User: What chemical problem does this site on the Fur family transcriptional regulator from Sulfobacillus pose for a 70-residue minibinder?

Target: MMAAHEELLQTALRERGLRVTPDRLHVFRLLEASPLPLSIPALVEEIHDTGMNQTTVYRILELFTAMGVVHPVLIGHGSVGYELIPPFRHHHHHLVCIGCNEVIDLYNCQLEHRLDEIVKPYQYKILYHDIEIHGLCPKCQAKEAEDPGPSAH

Starting binder: SLLEEFRQDIRELRAIVETDPRFSPEKRRLGRAFLVEMAATARLIEENGPDEIYIFMFRFQARNLEEVLQ

Predicted complex (target, then binder):
């Protein structure tokens, strides 16, 4: 699976007439290995020992963004991070608690198959999808059950 | 000057981020995060001069914001 994603990157680069360089593979592998989106400062810190300069990281992210390999996301309160986009990674499916903002990653291969079936009659080419399910975690559900009426003054 | 151009870019993009009715709250928050980064980069240019890395950082941030706003 991980090797298949890197092979897809190499194919996408070659189709655009671009070289598969060690620096481009390194940045891709950092993003692939991270369970969370990475900010530019985090990526720059990770490349510090590689001989790759900061400008090269920015140019690679610019290229990957234009190719649809990465996209920016909000991380931490107000910071921008970057993460791979499917098919360069598995699609993200999240449960988000509206009570405490806890996020759980969901992985479900059958859901991906179902989404393909649902979209087929519309003849769209699926590029990526992200699904967020908003609800209450068990802890926040318990809090609602225990707070029945003092605000009824 | 280049700094004046970048400051004008920030003003124009901020107006779009804050006023376009099509944007979800999440898209607006991401747009604001890019504007904060762009403003910080412009301050680096003001304080330290227009080093090539700061110019590239600003242009990268602006292009990414424009992509988000599509």
């Amino acid at each position: 699976m991980m090797a298949a994603h890197e092979e897809l990157l190499q194919t996408a680069l070659r189709e655009r007439g671009l070289r598969v360089t060690p620096d481009r593979l390194h940045v891709f592998r950092l993003l692939e290995a991270s369970p969370l989106p990475l900010s530019i400062p985090a990526l720059v810190e990770e490349i510090h020992d590689t001989g790759m300069n900061q400008t090269t990281v920015y140019r690679i992210l610019e290229l990957f963004t234009a190719m649809g390999v990465v996209h920016p996301v909000l991380i931490g309160h107000g910071s921008v991070g970057y993460e791979l986009i499917p098919p360069f990674r598995h699609h993200h499916h999240h449960l988000v608690c509206i009570g405490c903002n806890e996020v759980i990653d969901l992985y479900n291969c059958q859901l991906e198959h179902r989404l393909d079936e649902i979209v087929k009659p519309y003849q769209y080419k699926i590029l990526y999808h992200d699904i967020e399910i908003h609800g209450l975690c068990p802890k926040c559900q318990a809090k609602e059950a225990e707070d029945p009426g003092p605000s009824a003054h | 000057s280049l700094l004046e151009e970048f400051r004008q870019d920030i003003r124009e993009l901020r107006a779009i981020v804050e006023t376009d009715p099509r944007f979800s709250p999440e898209k607006r928050r991401l747009g604001r995060a890019f504007l904060v980064e762009m403003a910080a980069t412009a301050r680096l240019i003001e304080e330290n001069g227009p080093d090539e890395i700061y110019i590239f950082m600003f242009r990268f941030q602006a292009r990414n914001l424009e992509e988000v706003l599509q």

Expert: The binder has to cover nonpolar surface while accommodating the charges beside it. The target's helices mix I40, Y58 and L61 with charged R59 and E62, and its strands offer P72, V73, L74 and V80. Binder helix 3 mainly faces the helices, and helix 2 the strands. Every verdict on binding here is computed from predicted structures of the interface, with nothing measured.

User: What does I53->V do in helix 3?

Expert: It is predicted to be harmless, with no real gain, so the start remains the running best. Isoleucine rests against target Q54, T55 and Y58, whereas the shorter valine only grazes the first two. Elsewhere, binder F56 gains contact with target T55 and binder N64 hydrogen-bonds to target Y82, which may offset the loss.

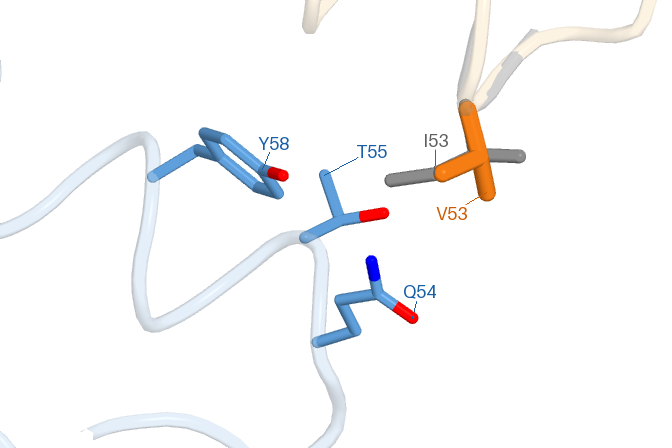
I53->V is shown near target Q54, T55 and Y58, with the old side chain gray, the new one orange and target residues blue. Here and below, any dashes link polar atoms that lie close in one sampled model; the description keeps to bonds found in a majority of the models.

User: And F60->M, in the same helix?

Expert: This replacement is predicted to weaken binding. The phenylalanine sits among target I40, Y58, L61, E62 and Y82. The methionine design has no reliable pose, but a flexible chain plausibly fills that space less well than a flat ring.

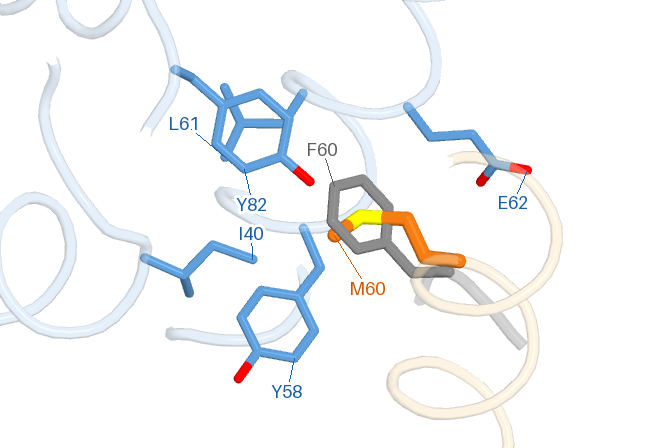
F60->M is shown with target I40, Y58, L61, E62 and Y82.

User: How does F34->L/E37->W fare in helix 2?

Expert: The pair is predicted to be harmful. In the running best, binder F34 lies against target P72 and V80, and binder E37 also touches V80. One replacement removes a ring and the other adds a bulky one, but their new contacts are uncertain, and this design cannot separate their effects.

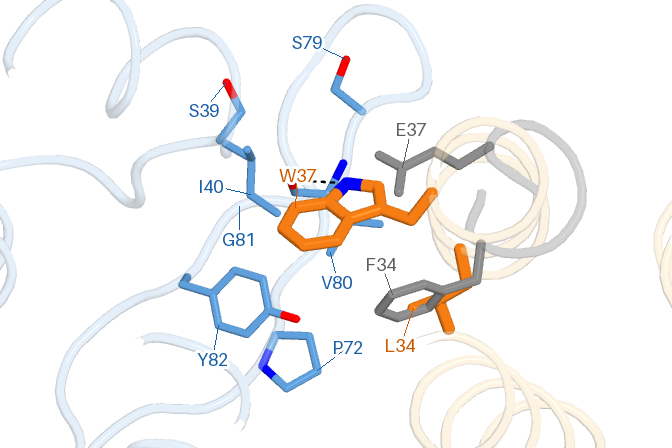
F34->L/E37->W is shown near target I40, P72, V80 and Y82.

User: What about M57->R in helix 3?

Expert: Binding is predicted to weaken. Methionine lays a nonpolar chain against target Y58. Arginine cannot be placed with confidence, though the cost of drawing its charge out of water is a possible explanation.

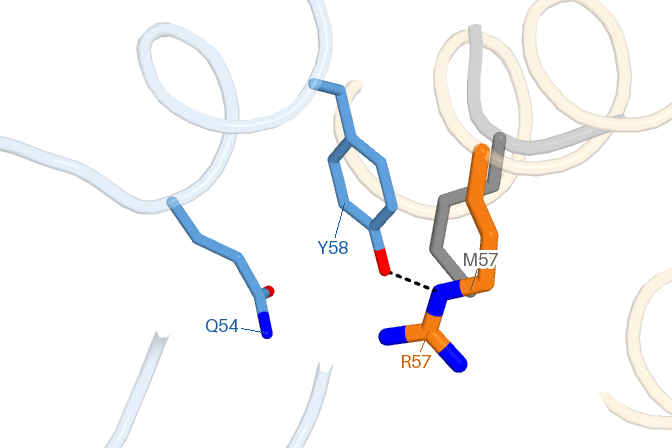
M57->R is shown beside target Q54 and Y58.

User: What happens with N64->K, further along that helix?

Expert: It is predicted to be harmful, so the start is still the running best. Asparagine only brushes target T65, P72 and Y82. Lysine adds length and a positive charge, but it has no dependable pose, and those faint original contacts do not explain the result.

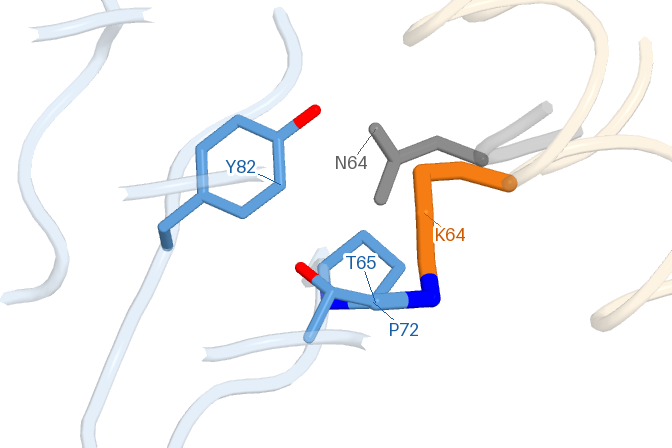
N64->K is shown with target T65, P72 and Y82.

User: What does E26->Y do in helix 2?

Expert: This replacement is predicted to strengthen binding greatly, and the design becomes the running best. Glutamate makes no lasting contact with the target. Tyrosine lies against target L74 and hydrogen-bonds to its backbone. The likely advantage is that one side chain meets two needs of a strand, with a ring to cover nonpolar surface and a hydroxyl to pair with an available backbone group. Y26 is carried forward.

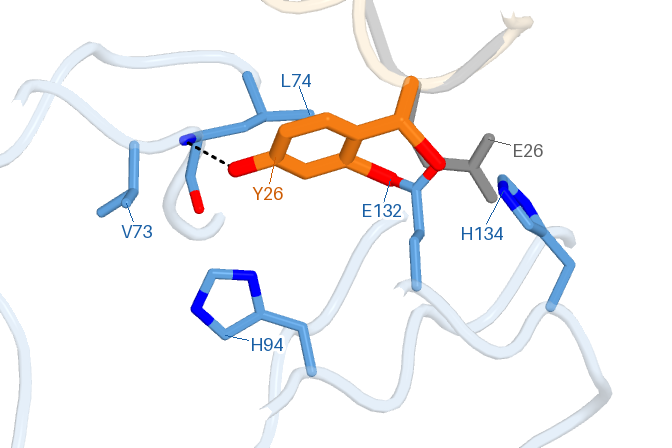
E26->Y is shown near target V73 and L74, with the old binder laid onto the new pose.

User: With Y26 in place, how does R29->Y fare one turn away?

Expert: It is predicted to weaken binding sharply. Binder R29 leans on target L74, a reminder that arginine offers a stretch of hydrocarbon as well as a charge. A rigid ring may be unable to follow the same path, although the tyrosine design yields no trustworthy pose to confirm that.

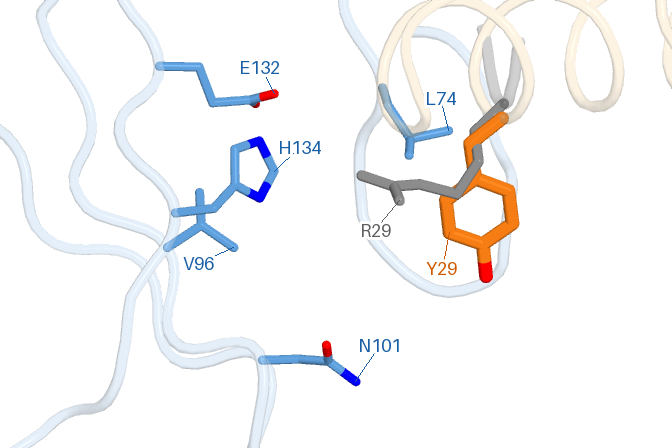
R29->Y is shown with target L74, V96, N101, E132 and H134.

User: And F60->I in helix 3?

Expert: This is predicted to be very harmful. It removes the ring that touches target I40, Y58, L61, E62 and Y82, and where isoleucine settles is unclear. Since methionine and isoleucine are both nonpolar, hydrophobicity alone seems insufficient here, and shape probably matters.

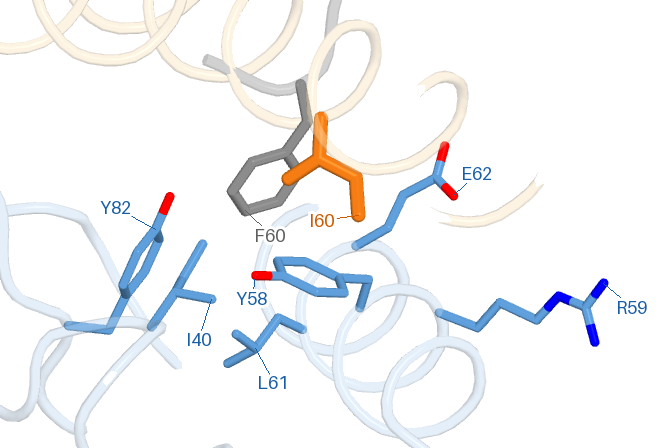
F60->I is shown among target I40, Y58, L61, E62 and Y82.

User: What comes of E37->Q in helix 2?

Expert: The replacement is predicted to weaken binding. Glutamate and glutamine both rest on target V80, so the contacts do not explain the difference. Their similar shapes suggest that the negative charge matters, though no salt bridge appears for it.

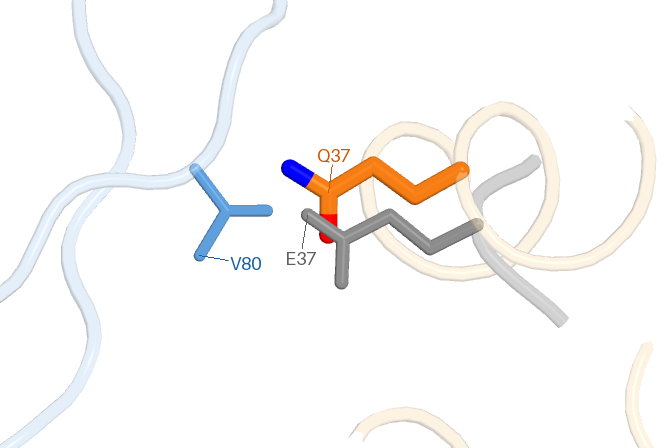
E37->Q is shown beside target V80.

User: What about E37->W on its own?

Expert: Binding is predicted to weaken greatly. Glutamate's contact with target V80 gives way to a design with no convincing pose. Tryptophan removes the charge, as glutamine does, and its bulk may add crowding. A nonpolar neighbor on the target does not guarantee room for a large ring.

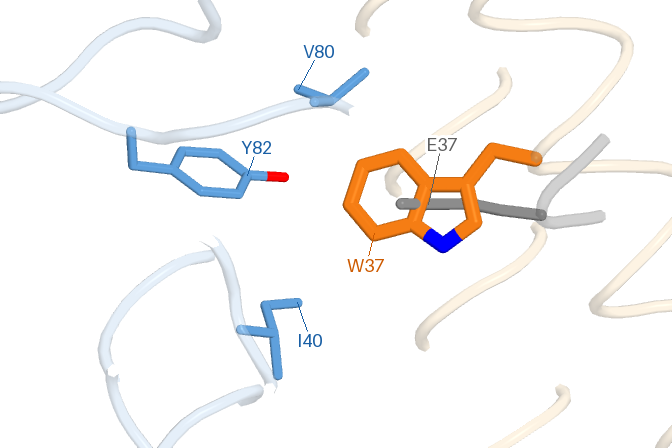
E37->W is shown with target I40, V80 and Y82.

User: How does R29->I/L30->F do, also in helix 2?

Expert: Together they are predicted to be very harmful. In the running best, binder R29 touches target L74, and binder L30 covers target V73 and L74. The new arrangement is uncertain. Branching at binder position 29 or a ring at 30 could spoil the fit against the strand, but neither can be blamed alone.

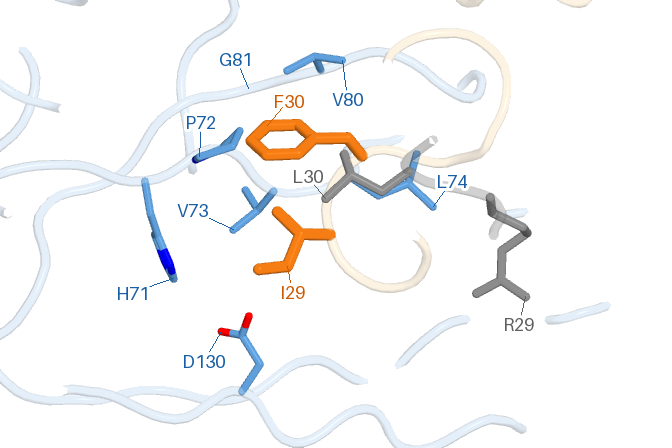
R29->I/L30->F is shown near target P72, V73, L74 and V80, with the variant laid onto the earlier design's pose.

User: And I53->L/E67->R, at opposite ends of helix 3?

Expert: This pair is predicted to be helpful, and both replacements join Y26 in the running best. Leucine keeps the contact with target T55 that isoleucine has in the preceding best. Binder E67 has no consistent partner, whereas arginine reaches target T65. That added contact, and a positive charge in the neighborhood of target E62, may account for the gain, but no design isolates either replacement.

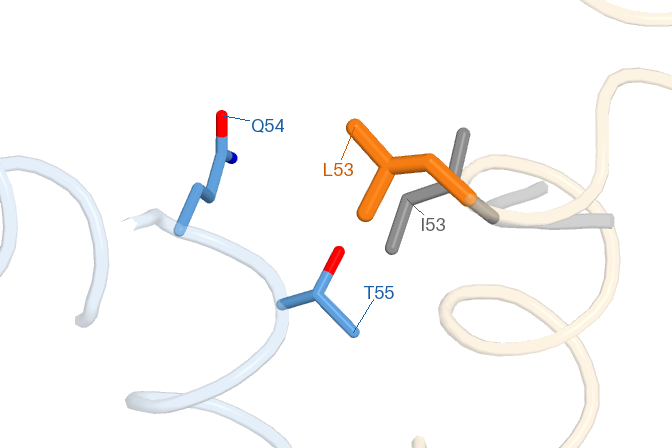
I53->L is shown beside target Q54 and T55.

User: What does F60->Y do to that design?

Expert: It is predicted to weaken binding severely. Tyrosine adds just a hydroxyl to the ring lodged among target I40, Y58, L61, E62 and Y82, yet no reliable pose emerges. The space may be too tight for that group, or may lack a hydrogen-bond partner for it. Alongside methionine and isoleucine, this suggests a preference for a plain aromatic ring.

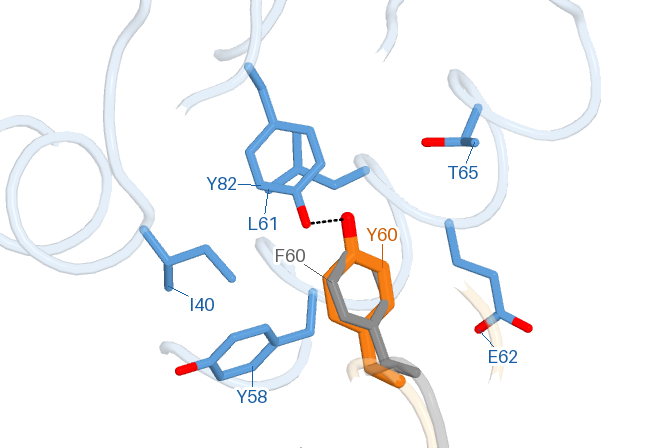
F60->Y is shown with target I40, Y58, L61, E62, T65 and Y82.

User: What about F56->V, one turn earlier?

Expert: Binding is predicted to strengthen, and V56 is carried into the running best. Phenylalanine lies against target Y58 and R59, while valine meets target T55 and Y58. In addition, binder E52 forms a salt bridge with target R59, and binder L53 gains contact with target Y58. The smaller side chain may let its neighbors settle against the target and leave R59 accessible to a charged partner.

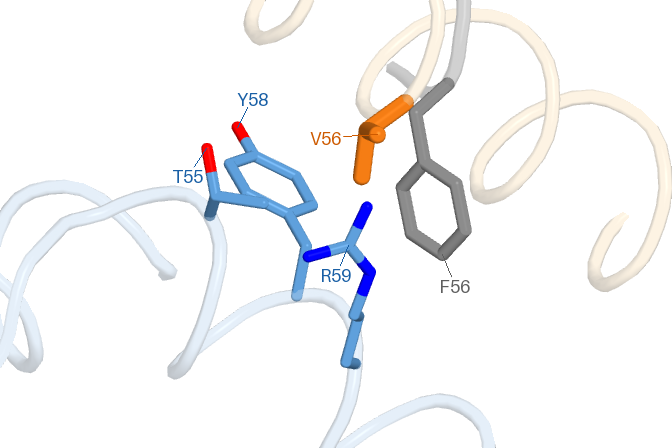
F56->V is shown with target T55, Y58 and R59.

User: How does Y26->V fare in helix 2?

Expert: It is predicted to be very harmful, so Y26 stays. Both the packing against target L74 and the hydrogen bond to its backbone disappear, and valine finds no stable contact instead. Like glutamate, it fails to engage the strand, which points to the value of tyrosine's reach, ring and hydroxyl without separating them.

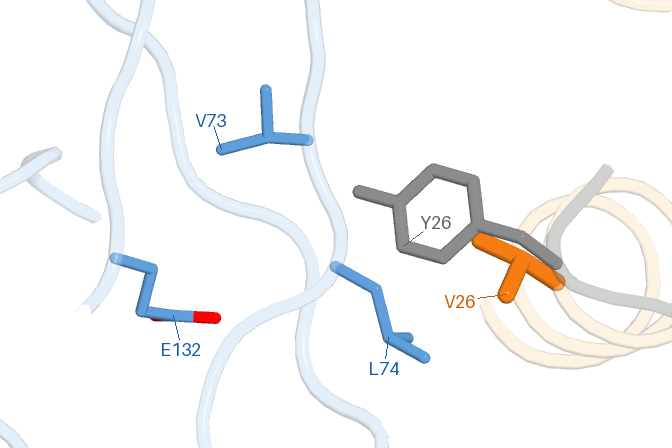
Y26->V is shown near target V73, L74 and E132.

User: And A40->N, in the same helix?

Expert: Binding is predicted to stay about the same, and the running best keeps alanine. Neither side chain holds a contact with the target, which probably explains the tolerance. Binder R29 does lose its contact with target L74, with no evident cost in this design.

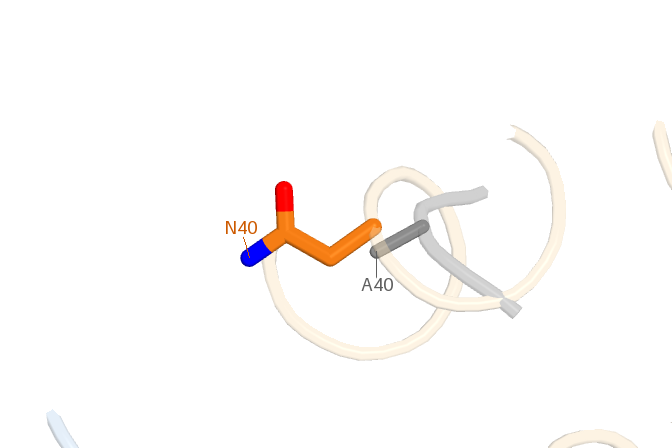
A40->N is shown with no target residue close enough to be drawn.

User: Which design is best overall?

Expert: It is the one carrying E26->Y/I53->L/F56->V/E67->R, which is predicted to bind far more strongly than the start and has a confidently modelled interface. In that structure, binder R67 forms a salt bridge with target E62 and touches target A66, while binder L53 rests on target Q54 and Y58.

Final binder: SLLEEFRQDIRELRAIVETDPRFSPYKRRLGRAFLVEMAATARLIEENGPDELYIVMFRFQARNLERVLQ

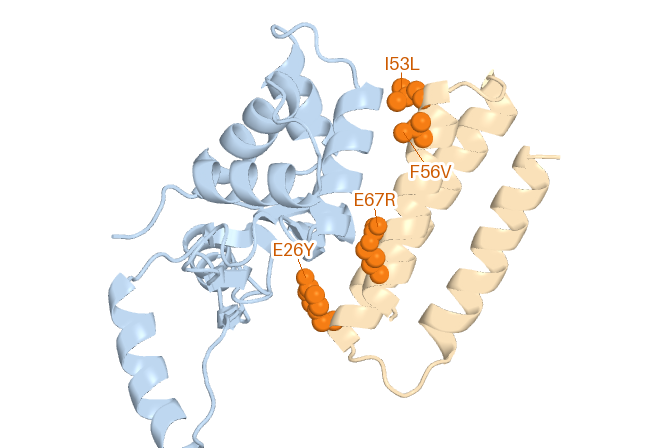
The whole final complex is shown with the target pale blue, the binder pale orange and the side chains that differ from the start as orange spheres.

User: What does this target want from a binder?

Expert: On binder helix 2, the predictions favor tyrosine at 26, to cover target L74 and hydrogen-bond to its backbone. They also favor keeping binder R29, L30, F34 and E37 against the strands, although L30 and F34 are only changed in pairs.

On binder helix 3, they favor phenylalanine at 60, with methionine at 57 and a compact valine at 56 against target Y58. Charged residues flank this nonpolar center, binder E52 pairing with target R59 and binder R67 with target E62. Binder position 53 accepts several aliphatic side chains, and the benefit of L53 and R67 is predicted only for the two together.

The predictions argue against methionine, isoleucine or tyrosine at binder position 60, valine or glutamate at 26, tyrosine at 29, glutamine or tryptophan at 37, arginine at 57 and lysine at 64. They favor matching each side chain's shape and polarity to its own patch of the target over simply adding nonpolar bulk.